The site on this NADH-flavin reductase from Betaproteobacteria posed a mixed chemical problem. Built mostly from loops, it set acidic side chains and exposed backbone, which need polar partners, beside hydrophobic patches that favor burial. The binder was a nanobody, numbered here sequentially along the chain. Every structure and binding outcome below was computed, not measured.

Target sequence: MVVGGAGSLEVAPGVQLVDTPEFPEQWKASALGAREALNLLRAETELNWTLLSPSAMLQPGQRTGQFRLGKDQLLVDAEGNSHISVEDYAVAMIDELEKGEHPRSRFTVGY

Starting nanobody: QVQLQESGGGLVQAGGSLRLSCAVSGSISSINYVGWYRQAPGKQREFVASIFSDGRTYYRDSVKGRFTISRDNAKNTVYLQMNSLKPEDTAVYYCNAKTPFASLGHPGGEYWGQGTQVTVSS

Folding the sequences together gives this model.
Amino acid sequence: MVVGGAGSLEVAPGVQLVDTPEFPEQWKASALGAREALNLLRAETELNWTLLSPSAMLQPGQRTGQFRLGKDQLLVDAEGNSHISVEDYAVAMIDELEKGEHPRSRFTVGY
Amino acid sequence: QVQLQESGGGLVQAGGSLRLSCAVSGSISSINYVGWYRQAPGKQREFVASIFSDGRTYYRDSVKGRFTISRDNAKNTVYLQMNSLKPEDTAVYYCNAKTPFASLGHPGGEYWGQGTQVTVSS
């Protein structure tokens, strides 16, 4: 189980968040590094890896147990915000460790 | 760089209709969200409706079935059709546009219009 970044999530078909013109420059190097790590994992043929990308905003908050899962597309709420609490990110990670529903794939979590 | 201009507000009697417009100018291709918010005097601004570039729409529960948000890409304009208006719909209505990374706090990620007054008399 690997902690991923949000930069490789798509905001439109074929358009990743880190590649958008307005992506904050201060975060770009770490987001590109996280994308490269995912690319390397996708080439893996022997290890049973799973990577969980957060929403664009990952902050301390509440453990609610109420969230959505996605694959390669950035999750956004009804007000256009992409966010998840650290606590609920951890719940999603533990749920996957128990259930194993995303073998050799990246998934994402958000409200 | 991106500017939002609301129009279409006014005075209307309860049960009436209004159509608000939000004209978006500037570099709109990175904007994937347009939302309407409203604020009555002495109250907090509240979400009304939103539309995404892929056509998804969301509504505050109290306006579902009465309000319809739509988008005309050729005119770069988002509309809020408001039917069956009630006095509690009285507020200044604001248009809001966001990029997908607006929640990161980047200054170029979120835009607001100046607002248009909607007044519903009983």

In the starting model, the binder's CDR1, CDR2 and framework gathered around the target's Val76–Gly80 loop, while CDR3 reached across toward target Leu17, Pro24 and Trp27.

## Trial 1: position 32

With Asn32→Ile in CDR1, predicted binding weakened. Asn32 had no steady contact with the target, and the mutant could not be placed confidently, so the contacts offered no explanation.

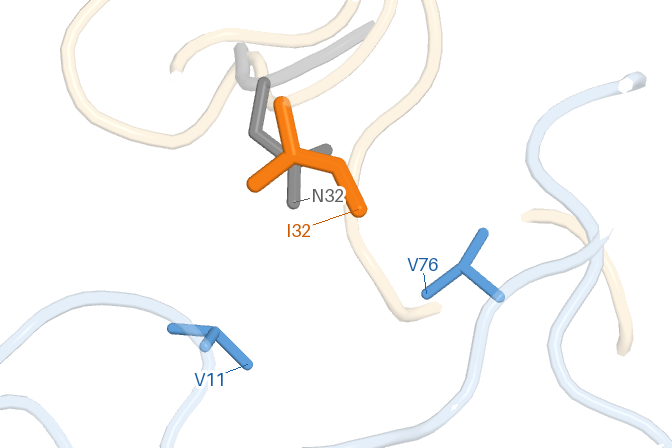
Asn32→Ile near target Val11 and Val76, with the old side chain gray, the new one orange and target residues blue, as in all close-ups. Throughout, dashed lines are the polar contacts of just the one model drawn; a bond that most other predictions lack is treated as absent in the text.

## Trial 2: position 33

Relative to the running best, still the starting design, Tyr33→His in CDR1 made the predicted interaction neither stronger nor weaker. Both rings lay against target Glu79 and Gly80. Histidine traded tyrosine's hydrogen bond to the Glu79 backbone for bonds to the Ala78 and Gly80 backbone, apparently an even exchange.

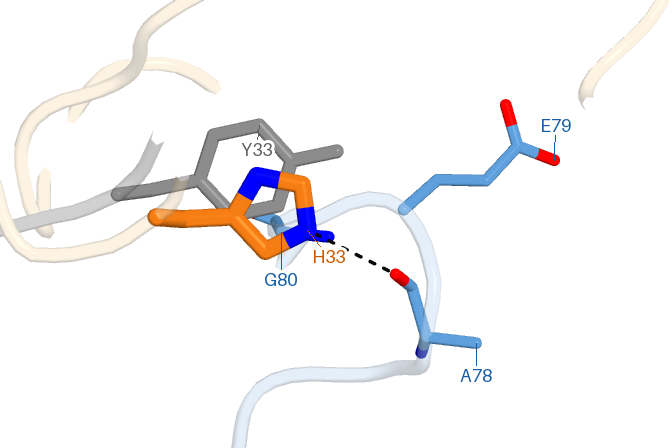
Tyr33→His beside target Ala78, Glu79 and Gly80.

## Trial 3: position 50

Think of Ser50→Asn in CDR2 as a large predicted downgrade. Serine had hydrogen-bonded to the backbone of target Ala78, and the mutant had no reliable pose. The longer amide may not have fitted where a small hydroxyl did.

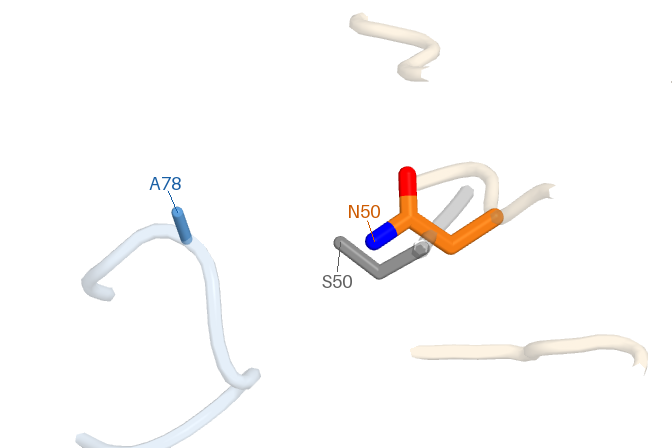
Ser50→Asn beside target Ala78.

## Trial 4: position 33

With Tyr33→Ser, modelled binding held steady. Serine only grazed target Glu79 and Gly80, giving up tyrosine's hydrogen bond, while the binder's Phe52 gained contact with target Ala78. The ring at 33 seemed dispensable.

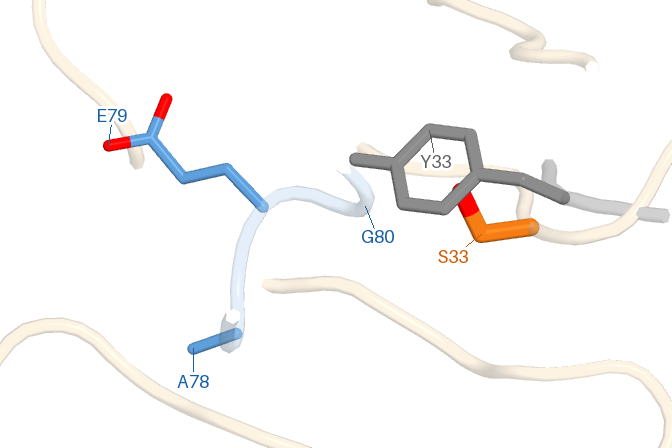
Tyr33→Ser beside target Ala78, Glu79 and Gly80.

## Trial 5: positions 58 and 103

Relative to the running best, Tyr58→Pro + Ser103→Glu made the predicted interaction weaker. Tyr58 in CDR2 had rested on target Ala78, and Ser103 in CDR3 had hydrogen-bonded to the target's Ser82 backbone. No dependable pose emerged. Proline could have distorted the binder's backbone, or glutamate suited the acidic site poorly, but the effects were inseparable.

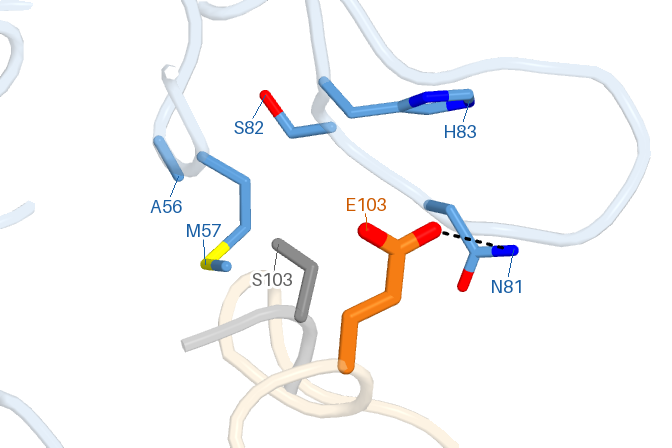
Ser103→Glu near target Ala56, Met57, Asn81, Ser82 and His83.

## Trial 6: position 33

Tyr33→Val was a predicted upgrade and became the running best. Like serine, valine hardly reached target Glu79 and Gly80, and the binder's Phe52 again picked up Ala78. The contacts did not explain valine's advantage, though its branched, nonpolar side chain may have supported the binder's local structure better.

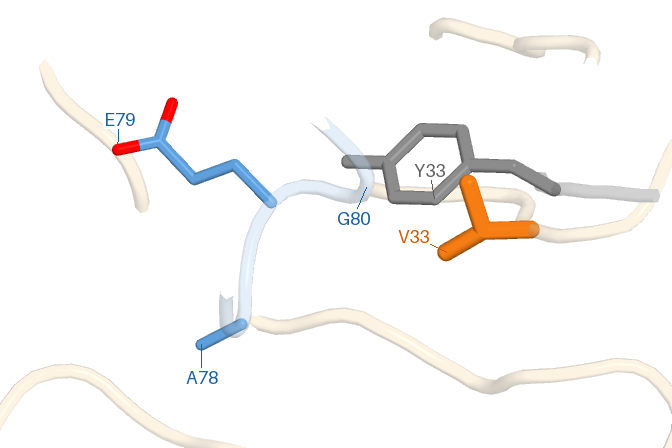
Tyr33→Val beside target Ala78, Glu79 and Gly80.

## Trial 7: positions 101 and 109

With Phe101→Leu + Gly109→Ser in CDR3, predicted binding improved, and both were carried forward. Leucine kept phenylalanine's contacts with target Leu17 and Glu22 and added Phe23, while the binder's Thr99 gained a hydrogen bond to Glu22. Neither residue at 109 touched the target steadily. This trial alone could not apportion the credit.

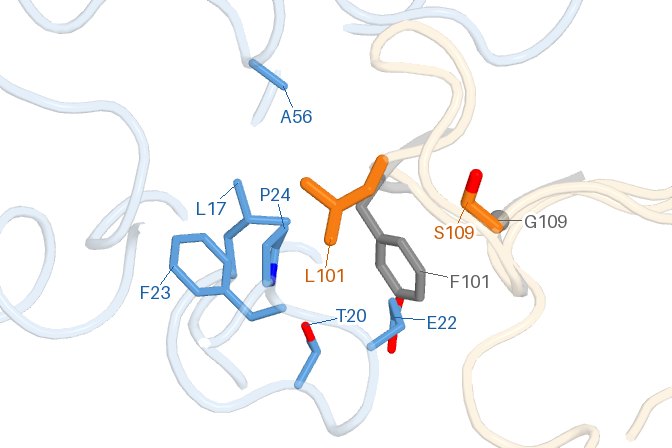
Phe101→Leu + Gly109→Ser, with target Leu17, Thr20, Glu22, Phe23, Pro24 and Ala56.

## Trial 8: position 101

Relative to the running best, Leu101→Phe made the modelled interaction weaker. The ring touched target Pro24 instead of Glu22, and the binder's Thr99 lost its bond to Glu22. Because Ser109 remained, this showed that leucine itself mattered, perhaps by fitting the patch around target Leu17 and Phe23 better than a rigid ring.

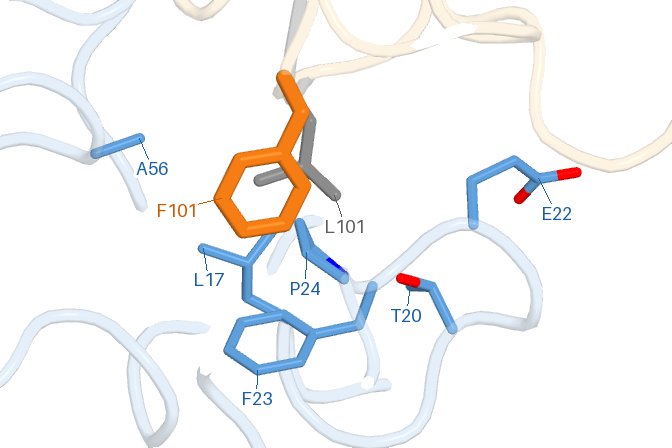
Leu101→Phe among target Leu17, Thr20, Glu22, Phe23, Pro24 and Ala56.

## Trial 9: position 52

Think of Phe52→Leu in CDR2 as a downgrade to predicted binding. Phenylalanine had covered target Val76, Ala78 and Gly80, whereas leucine reached only Val76, suggesting that this stretch needed a flat face. The binder's Arg56 also came near the like-charged target Arg68.

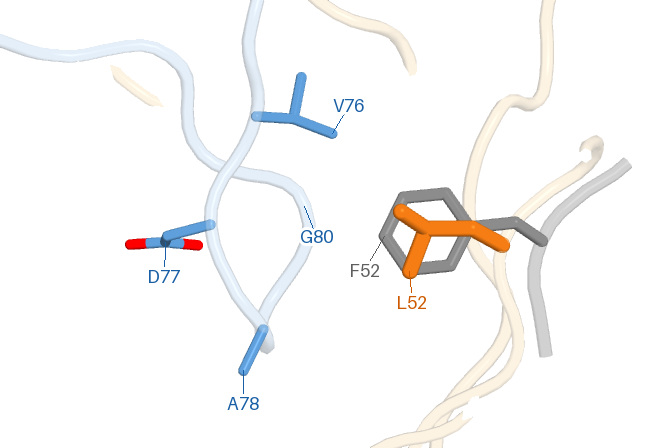
Phe52→Leu against target Val76, Asp77, Ala78 and Gly80.

## Trial 10: positions 50 and 56

With Ser50→Tyr + Arg56→Ser in CDR2, predicted binding weakened sharply, leaving no trustworthy pose. The binder's Arg56 had merely brushed target Val76, whereas Ser50 had bonded to the Ala78 backbone. Crowding at 50 would fit the asparagine result, although the second mutation may have contributed.

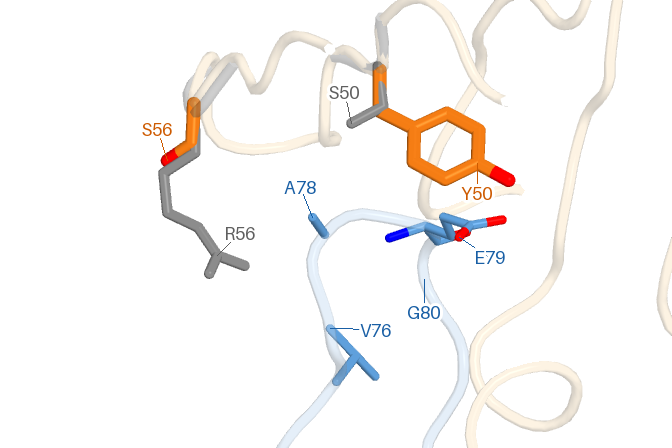
Ser50→Tyr + Arg56→Ser, laid onto the earlier design's pose, near target Val76, Ala78, Glu79 and Gly80.

## Trial 11: position 52

Relative to the running best, Phe52→Trp made the predicted interaction much weaker. Tryptophan retained target Val76 and Gly80 but lost Ala78. The larger ring may have sat awkwardly, though that contact change hardly explained so large a drop.

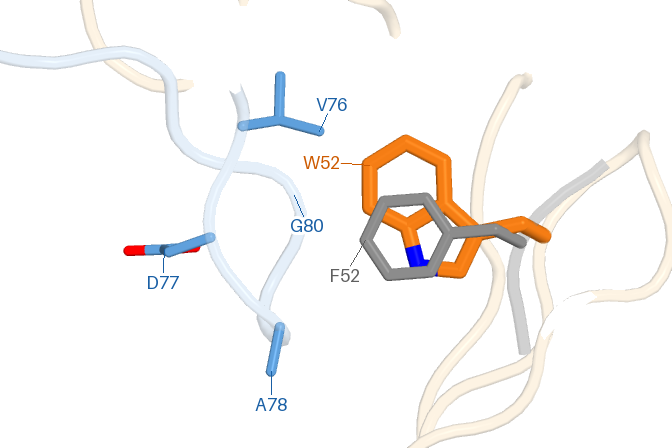
Phe52→Trp against target Val76, Asp77, Ala78 and Gly80.

## Trial 12: position 58

Tyr58→Phe was a neutral mutation for modelled binding, and tyrosine stayed. Either ring rested on target Ala78, so the hydroxyl seemed unnecessary. The binder's Thr99 lost its bond to target Glu22 without evident cost, a caution against explaining outcomes by that bond alone.

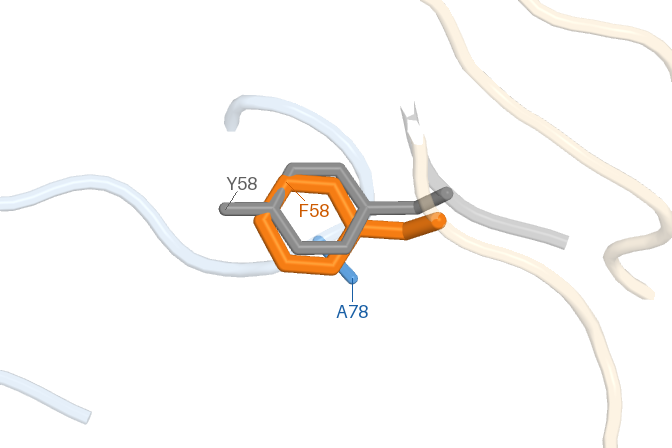
Tyr58→Phe beside target Ala78.

## Trial 13: position 30

With Ser30→Asp in CDR1, predicted binding weakened. Serine had lightly touched target Glu22; aspartate made no steady contact, and the binder's Thr99 let go of Glu22 altogether. Repulsion between the carboxylates plausibly outweighed new contacts elsewhere in CDR3.

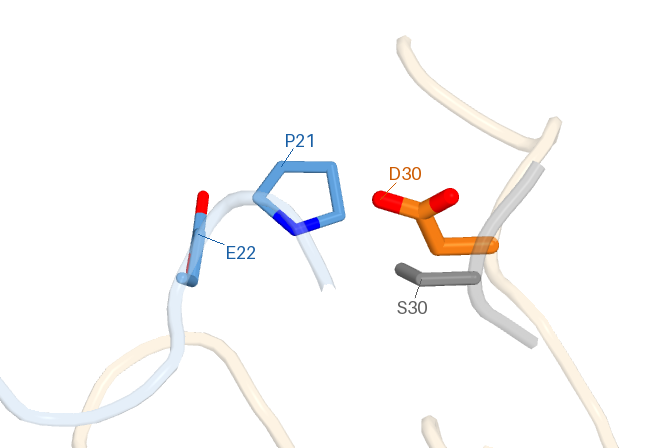
Ser30→Asp near target Pro21 and Glu22.

## Trial 14: position 52

Relative to the running best, Phe52→Arg made the computed interaction weaker. Arginine hydrogen-bonded to the backbone of target Val76 and Asp77, but gave up packing against Ala78 and Gly80 and brought positive charge near target Arg68. The new bonds apparently did not compensate.

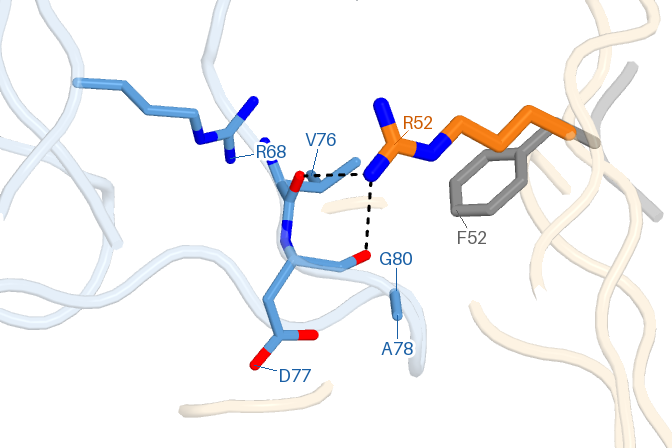
Phe52→Arg with target Arg68, Val76, Asp77, Ala78 and Gly80.

## Trial 15: position 32

Think of Asn32→Ile, this time, as a predicted upgrade, and it was kept. Asparagine had skimmed target Val11 and Val76; isoleucine skimmed Val76 and Gly80. Meanwhile the binder's Ser30 gained a hydrogen bond to target Glu22, and its Lys98 settled against Gly80. Since the same mutation had hurt the starting design, the benefit probably depended on the changes adopted since, perhaps neighboring Val33.

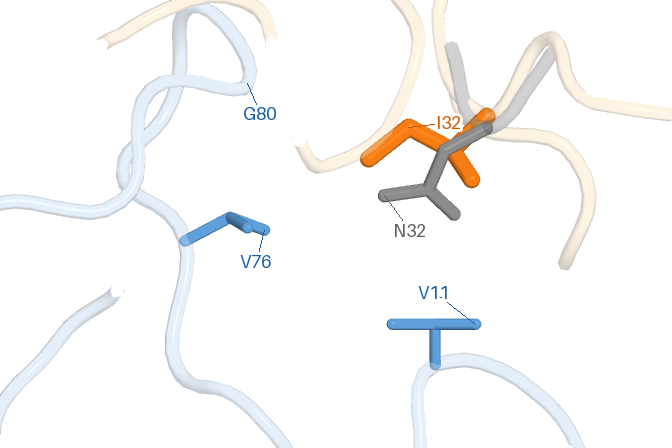
Asn32→Ile near target Val11, Val76 and Gly80.

## Trial 16: position 33

With Val33→Tyr, predicted binding weakened greatly. Tyrosine again lay against target Glu79 and Gly80, but without its original backbone hydrogen bond. The binder's Lys98 regained a bond to target Asn81 while losing its packing there and on Glu79. The ring may have been harder to accommodate alongside Ile32, which would also fit trial 1.

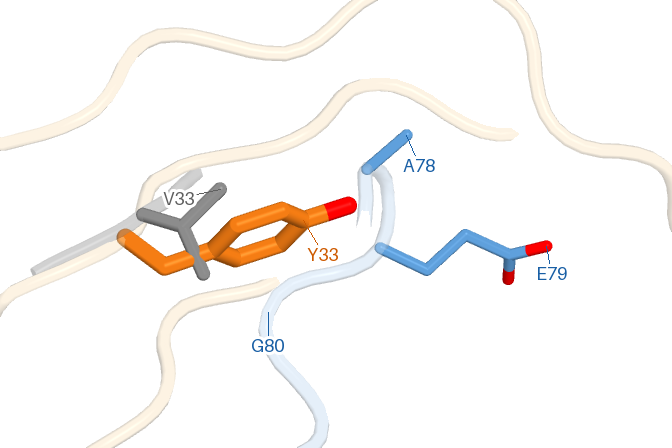
Val33→Tyr beside target Ala78, Glu79 and Gly80.

## Trial 17: position 106

Relative to the running best, His106→Val in CDR3 made the predicted interaction stronger, and it was retained. Histidine had rested only on target Pro24, while valine also reached Glu22 and Trp27. A compact hydrocarbon probably nestled against the proline and indole rings better than a polar imidazole.

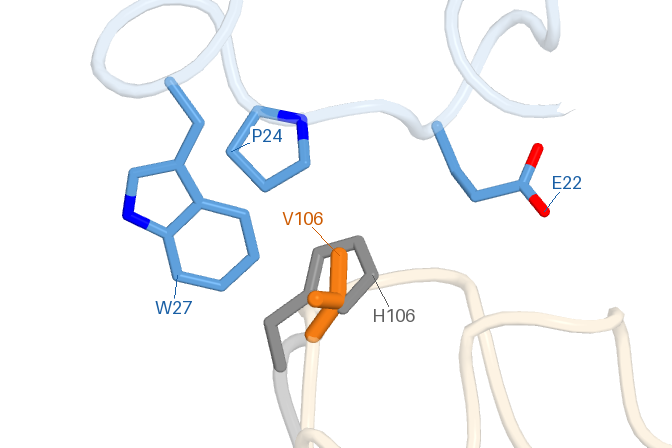
His106→Val against target Glu22, Pro24 and Trp27.

## What the target wants

The best design overall carried Asn32→Ile + Tyr33→Val + Phe101→Leu + His106→Val + Gly109→Ser. Its interface was confidently modelled, and its predicted binding was far better than the starting design's.

Final nanobody: QVQLQESGGGLVQAGGSLRLSCAVSGSISSIIVVGWYRQAPGKQREFVASIFSDGRTYYRDSVKGRFTISRDNAKNTVYLQMNSLKPEDTAVYYCNAKTPLASLGVPGSEYWGQGTQVTVSS

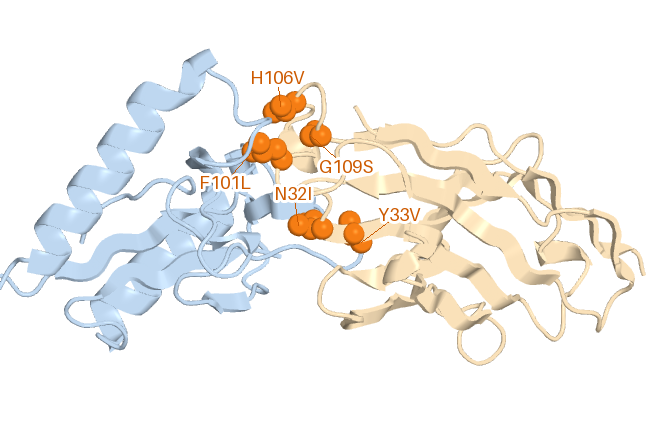
The final complex, with the target pale blue, the binder pale orange and side chains that differ from the start as orange spheres.

Around the target's Val76–Gly80 loop, the predictions favored a small hydroxyl at binder position 50, phenylalanine at 52 and either tyrosine or phenylalanine at 58. The binder's Tyr37 and Lys98, never varied, hydrogen-bonded to target Glu79, with Phe47 packed against it. Just off this loop, valine was preferred at binder 33, and isoleucine at 32 helped only in the later, Val33-bearing design.

On the hydrophobic surface formed by target Leu17, Phe23, Pro24 and Trp27, the models favored aliphatic side chains over rings: leucine at binder 101 and valine at 106, alongside the unchanged Leu104. Neutral hydroxyls served the polar groups nearby, with the binder's Ser30 and Thr99 bonding to target Glu22 and its Ser103 to the Ser82 backbone.

The predictions argued against enlarging binder position 50, replacing Phe52 with leucine, tryptophan or arginine, placing an acid at 30 near target Glu22, and pairing Tyr33 with Ile32.